Designing a minibinder against a thioredoxin-like protein

The target was a thioredoxin-like fold domain-containing protein from a Gammaproteobacteria bacterium.

Target sequence: MMDKIDNWKAATESARLGRKPLVIMIDQEDCPYCRIVEGEFFSAILASGEFDGKVIFGKISLDAGEFITLPDGNRVPTWDFLQPFFTAGLTPTVIFLDPDGNELVERMVGLSTPDFYGFYLERSIRKARALLNG

Starting binder sequence: GLRQEAREFIQFLVRQRKYFGLPVAEARAQMQAHNQHLLRLSKANAGDPEYAYSPGDAEDIMGEFDRAVAKADQ

Folding the sequences together gives this model.
Amino acid sequence: MMDKIDNWKAATESARLGRKPLVIMIDQEDCPYCRIVEGEFFSAILASGEFDGKVIFGKISLDAGEFITLPDGNRVPTWDFLQPFFTAGLTPTVIFLDPDGNELVERMVGLSTPDFYGFYLERSIRKARALLNG
Amino acid sequence: GLRQEAREFIQFLVRQRKYFGLPVAEARAQMQAHNQHLLRLSKANAGDPEYAYSPGDAEDIMGEFDRAVAKADQ
């Protein structure tokens, strides 16, 4: 079960202190593929414990009425916050960010290769960690 | 390149065995399926050195898989 992130200030502060990448699933309420990606692939990664304390995992929703706290303390709609990362218009989208919000590796858009999605997700997480800590 | 991706997939399967008890026969079948995926990518992108992957590469990777599984089981 991925945590919902509604406080970007706190999440990035934690990521910076621990030199952790942030792995964020962009979702929305009516998104069957989001349920598969979270329930099958993120669930397995979290259950393994391999990245415990090494990665900030979370989900942020595009849904109306959702807000997120920025580093300056202002709260903005998640829709507005997510626009730089939601250029393909598809959910789920998984982004891999450094503590300053820069993309470390290419985002994963949709669920186009379900047979190997878990491998590519894990591979992207490992690359993001290597780039941040190398 | 696709050889490096294949080696990363070997390590992914080793972890699946460690964390979730994936049987070696099923891991081997998944490695073979991924090899077929990489061979198809190579054919679809013929002429691009980034996508070079031959049947010989796939055979070499199966040997690397067998050795990696044996080492992890020690």

All structures and binding changes here were computed from predicted complexes, and none was measured.

The first mutant, F9D, was a large predicted loss for binding. In the binder's first helix, F9 had rested against target F116 and F119, and with aspartate there the model found no reliable complex. Placing a short, charged side chain between aromatic rings probably cost both hydrophobic contact and the water around the charge.

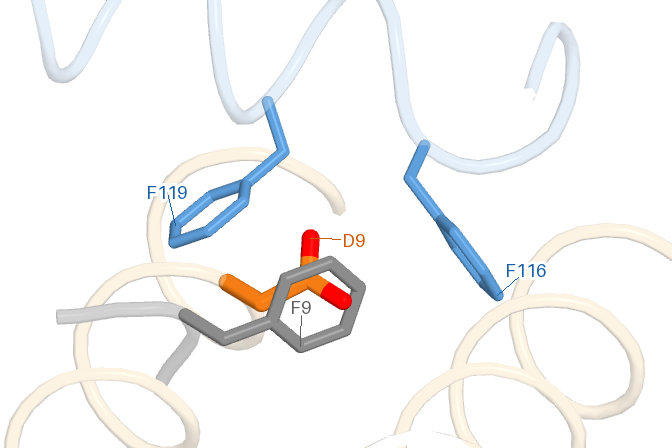
F9D near target F116 and F119, with the old side chain gray, the new one orange and target residues blue. Dashes in these pictures mark polar contacts in a single prediction; a bond that most other predictions lack is treated as absent in the text.

H37M, in the second helix, appeared to compromise predicted binding severely. Binder H37 had touched target F116 and hydrogen-bonded to target Y120, whereas the mutant had no dependable placement. Methionine lacks both a ring and a good hydrogen-bonding group, and either may have mattered.

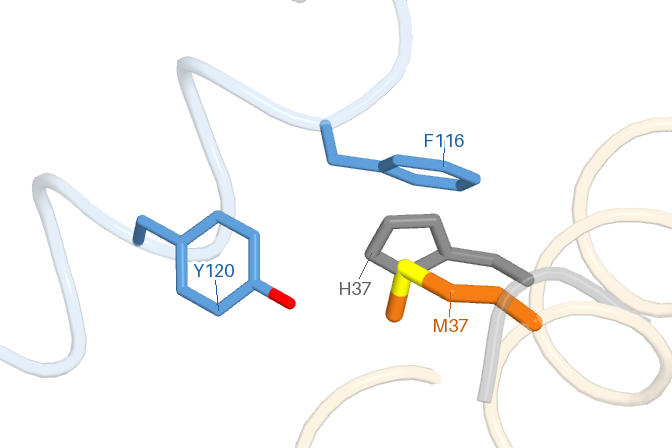
H37M with target F116 and Y120.

With Y19R, binding was expected to weaken sharply. Binder Y19, on the first helix, had lain against target S48, and the arginine mutant could not be docked convincingly. Although target E50 was nearby, a flexible positive side chain seemed a poor substitute for a ring.

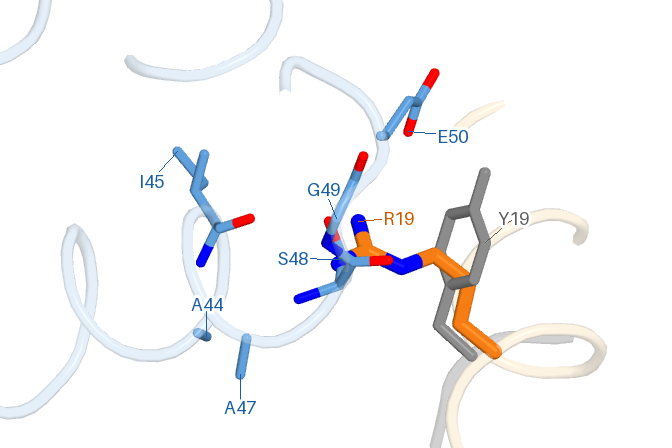
Y19R, overlaid on the earlier pose, with target A44, I45, A47, S48, G49 and E50.

Y19W was a predicted gain. Tryptophan kept the contact with target S48 and also reached target E50 and E122, so its broader ring plausibly covered more surface. This mutant became the running best.

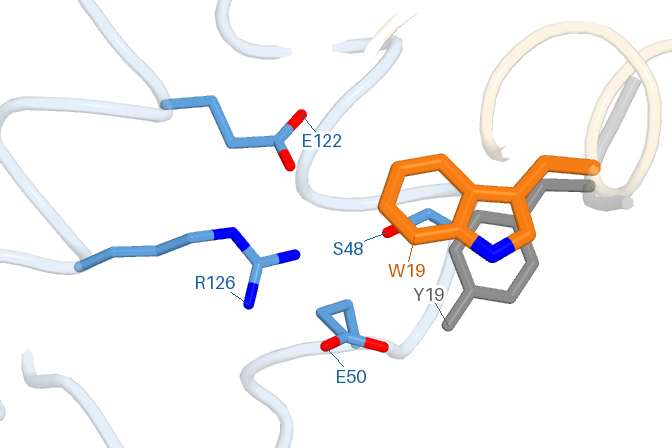
Y19W with target S48, E50, E122 and R126.

E8T+F9Y+A33G appeared to do serious harm to modelled binding. Binder E8 had touched target F119 and formed a salt bridge with target R123, F9 had met target F116 and F119, and A33 had touched target F116. No credible complex remained. The lost charge, an added hydroxyl among rings or a helix-loosening glycine could each have been responsible.

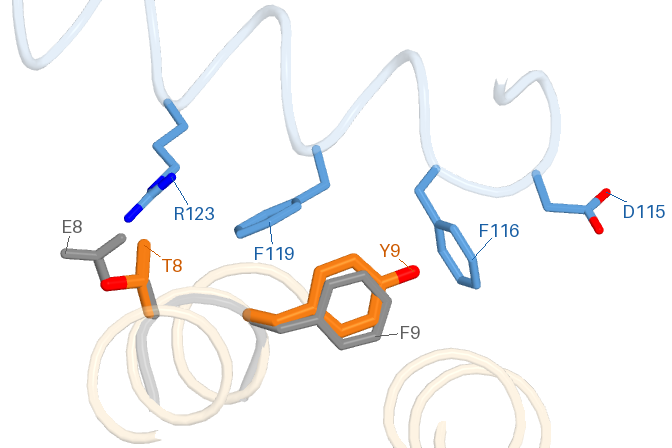
F9Y and E8T, overlaid on the earlier pose, with target D115, F116, F119 and R123.

Under Q16N+F20E+A33V, binding was expected to fall steeply. Binder Q16 had only grazed target E122, while F20 had covered target A44 and S48, and A33 had sat beside target F116. The mutant had no trustworthy arrangement. Swapping the ring at 20 for a charge was a reasonable suspect, but its effect was not isolated.

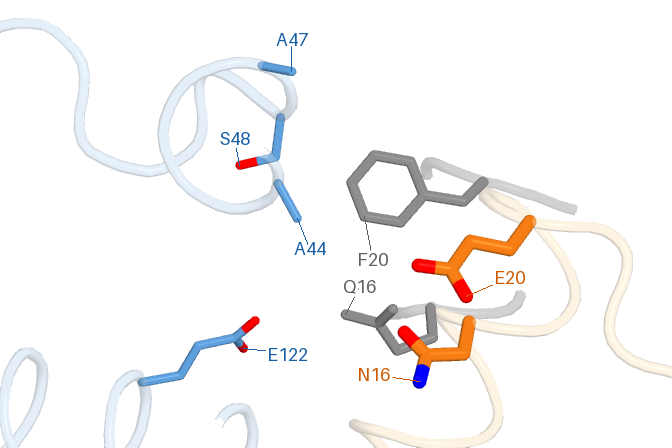
F20E and Q16N with target A44, A47, S48 and E122.

H34N was a large predicted loss. On the second helix, asparagine still touched target F116, as histidine had. Elsewhere, however, binder E5 lost its salt bridge with target R123, and binder F20 left target A44. The smaller polar side chain may have supported the whole interface less well.

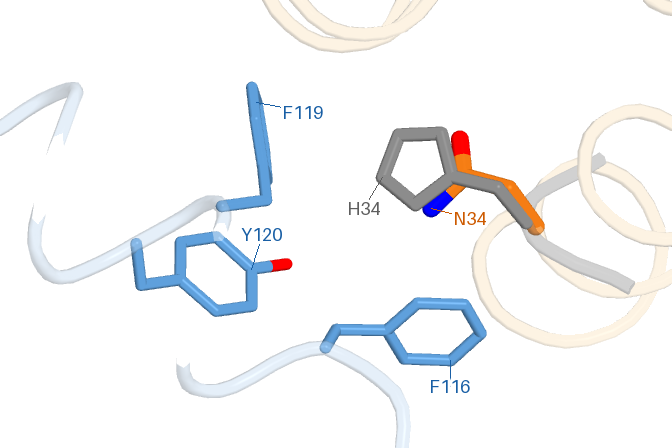
H34N with target F116, F119 and Y120.

H34F appeared to boost predicted binding. Where histidine had met only target F116, phenylalanine met target F116, F119 and Y120. A larger, nonpolar ring presumably suited this aromatic cluster. The edit joined W19 in the running best.

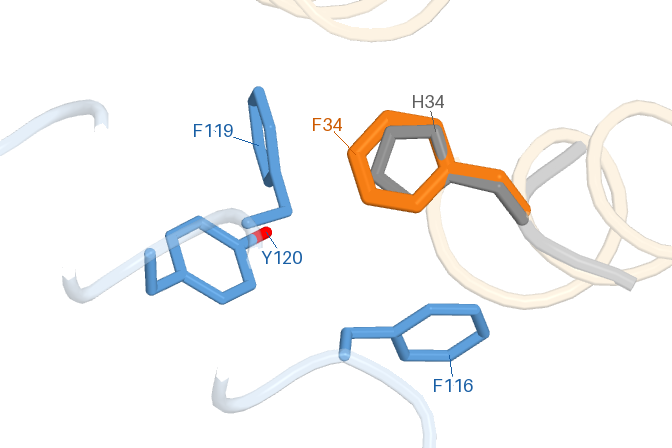
H34F with target F116, F119 and Y120.

With F34T, binding was expected to drop heavily. The binder gave up the ring that had touched target F116, F119 and Y120, and its placement became uncertain. Like asparagine, threonine was probably too small and polar for this position.

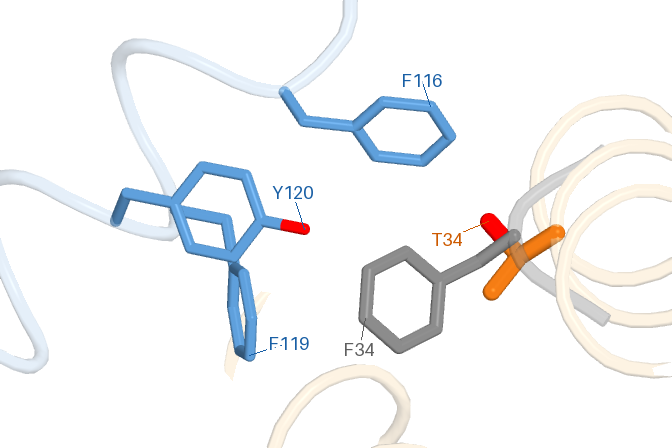
F34T with target F116, F119 and Y120.

F12Y made little difference to predicted binding. Either ring, on the binder's first helix, lay against target G118, F119 and E122. Because glycine has no side chain, a flat ring can come close to the target helix there. The hydroxyl added no new partner, and the running best kept F12.

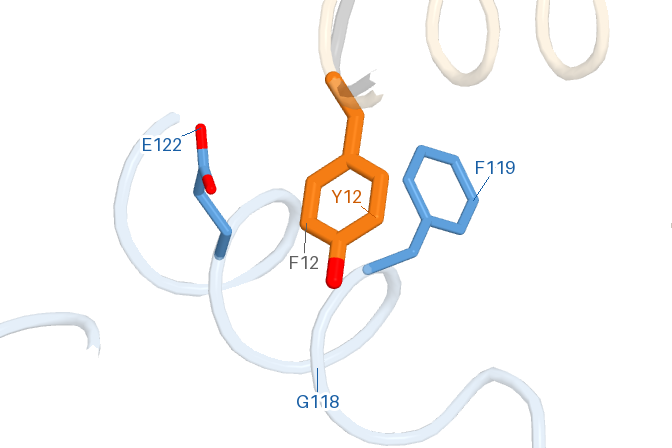
F12Y with target G118, F119 and E122.

E5D+W19S appeared to compromise modelled binding. Binder E5 had touched target F119 and Y120 and hydrogen-bonded to the latter, while the shorter D5 made a salt bridge with target R123 instead. Binder S19 only brushed target S48, losing tryptophan's reach to target E50 and E122. The salt bridge apparently did not repay these losses, though the blame could not be divided.

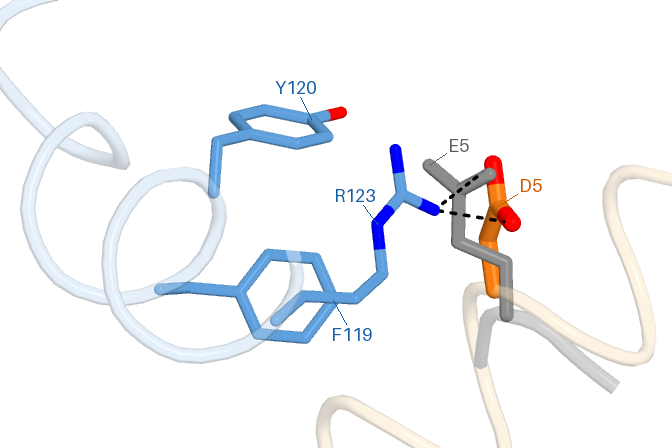
E5D with target F119, Y120 and R123.

With R7K+A46P, binding was expected to strengthen. Neither binder position, 7 in the first helix or 46 in a loop, touched the target consistently before or after, so the contacts did not explain the gain. Proline may have stiffened the loop, but that was conjecture. Both edits entered the running best.

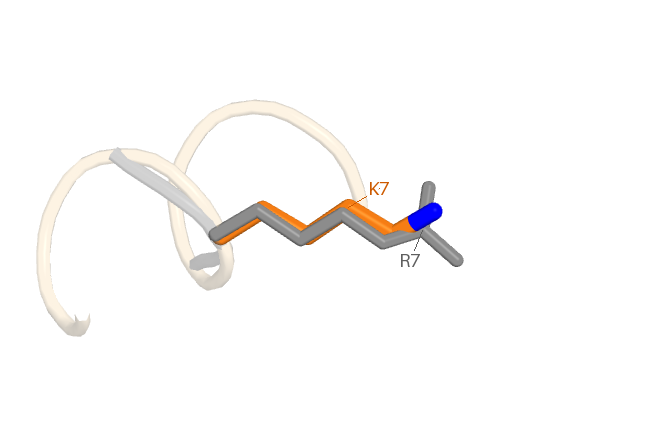
R7K, with no target residue close enough to be drawn.

F9I+F34V was a large predicted loss. Binder F9 and F34 had both pressed against target F116 and F119, with F34 also reaching target Y120, and without them no reliable complex emerged. Both replacements were hydrophobic, which suggested that the size or flat shape of at least one ring mattered too.

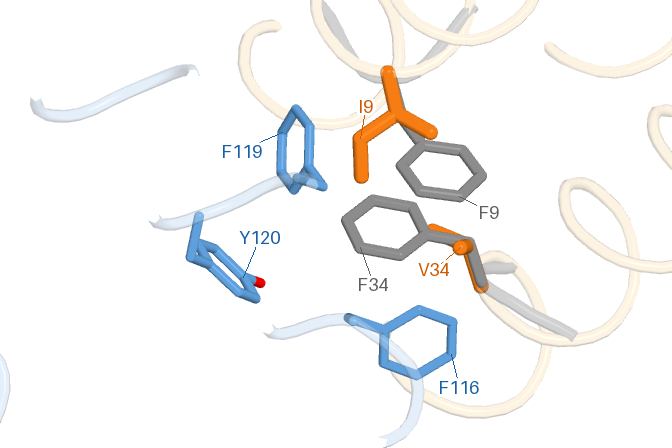
F9I and F34V, overlaid on the earlier pose, with target F116, F119 and Y120.

F12Y, now on the running best containing K7 and P46, appeared neutral in the prediction. Tyrosine again matched phenylalanine's contacts with target G118, F119 and E122, and it was not adopted.

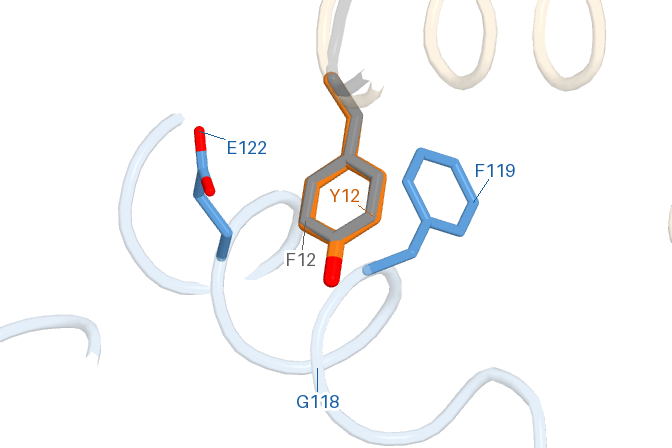
F12Y beside target G118, F119 and E122.

With E5R, binding was expected to weaken greatly. Binder E5 had touched target F119, Y120 and R123, with a hydrogen bond to Y120, whereas the mutant could not be placed with any certainty. Arginine could not accept that bond and probably repelled target R123.

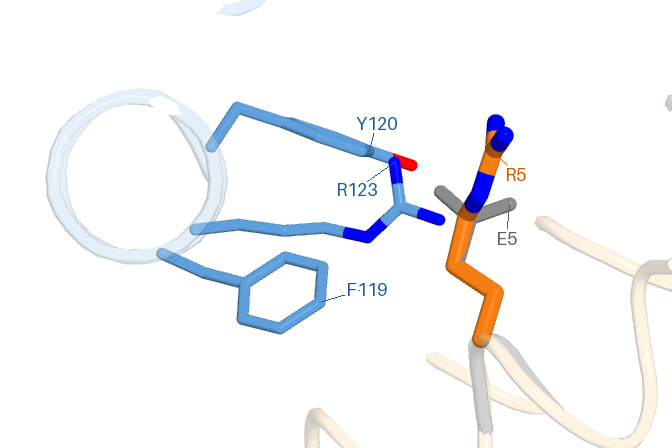
E5R, overlaid on the earlier pose, with target F119, Y120 and R123.

H37Y left predicted binding about the same. Tyrosine touched target T113, F116 and Y120 but lacked histidine's hydrogen bond to Y120, so wider packing may have offset the missing bond. Set beside the methionine result, this suggested that the position favored a ring. The running best kept H37.

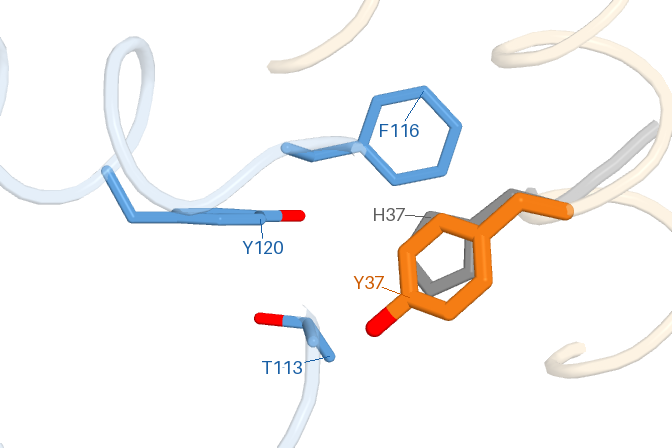
H37Y with target T113, F116 and Y120.

F12Y+H37Y+L41R appeared to boost modelled binding. The two tyrosines made the same contacts as in their single mutants. On the second helix, binder L41 had made no lasting contact, but the longer R41 hydrogen-bonded to target Y120. Binder E5 kept its own hydrogen bond to Y120, though it no longer packed against that residue or target F119. Since each tyrosine had been neutral alone, R41 was the likeliest contributor, but it may have needed them. All three edits were carried into the running best.

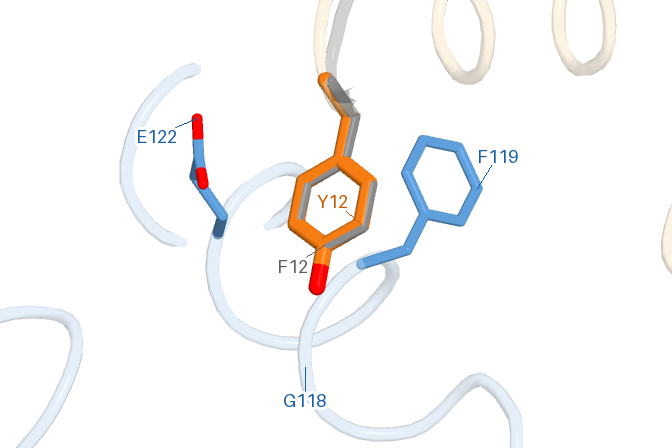
F12Y, from the combined mutant, with target G118, F119 and E122.

With E5D alone, binding was expected to weaken sharply. Binder E5 had hydrogen-bonded to target Y120 and touched target R123. D5 held no stable contact, and the binder sat differently on the target. The charge was unchanged, so glutamate's extra reach seemed important.

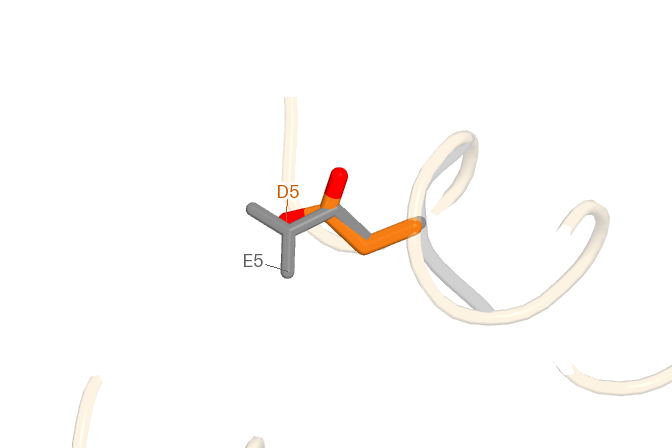
E5D, with the old binder overlaid on the new pose and no target residue close enough to be drawn.

E5N+Y12D was a large predicted loss. The binder again changed position: residue 5 moved from target Y120 and R123 to target D115, and residue 12 from target G118, F119 and E122 to target F116. Shortening and neutralizing residue 5 may have contributed, as may replacing a ring with an acid near target E122.

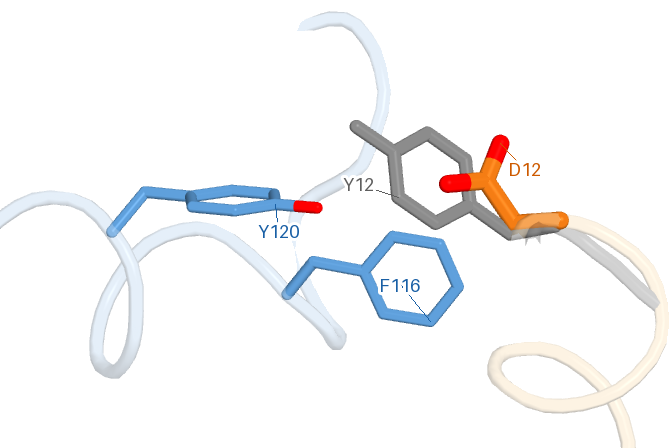
Y12D, with the old binder overlaid on the new pose, and target F116 and Y120.

The best design overall carried R7K+F12Y+Y19W+H34F+H37Y+L41R+A46P. Its interface was modelled with confidence, and its predicted binding was far better than that of the starting binder.

Final binder sequence: GLRQEAKEFIQYLVRQRKWFGLPVAEARAQMQAFNQYLLRRSKANPGDPEYAYSPGDAEDIMGEFDRAVAKADQ

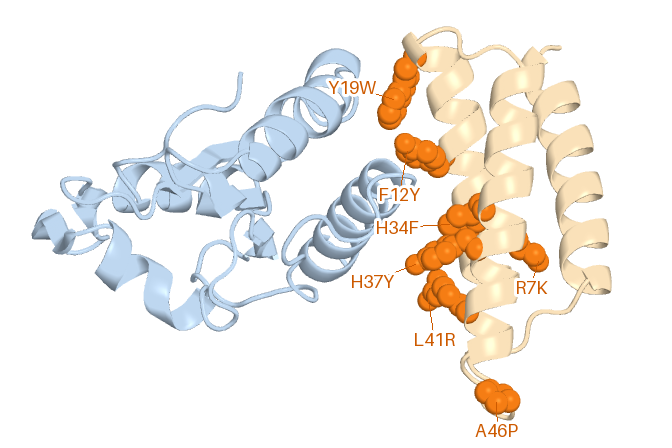
The final complex, with the target pale blue, the binder pale orange and the side chains that differ from the start as orange spheres.

The predictions favored a binder that met target F116, F119 and Y120 with rings: phenylalanine at binder positions 9 and 34, and histidine or tyrosine at 37. Either phenylalanine or tyrosine suited binder position 12, over target G118. Tryptophan was preferred at binder position 19, spanning target S48, E50 and E122, with binder F20 retained against target A44 and S48.

Around these rings, the favored design placed long polar side chains. Binder E5 and R41 hydrogen-bonded to target Y120, binder E8 paired with target R123, and binder R15 paired with target E122 despite lying close to the positive target R126. Of these, only position 5 was edited alone, and it needed glutamate's length and probably its charge. The predictions argued against shortening that side chain or reversing its charge, and against trading the interface rings for small, charged or aliphatic residues.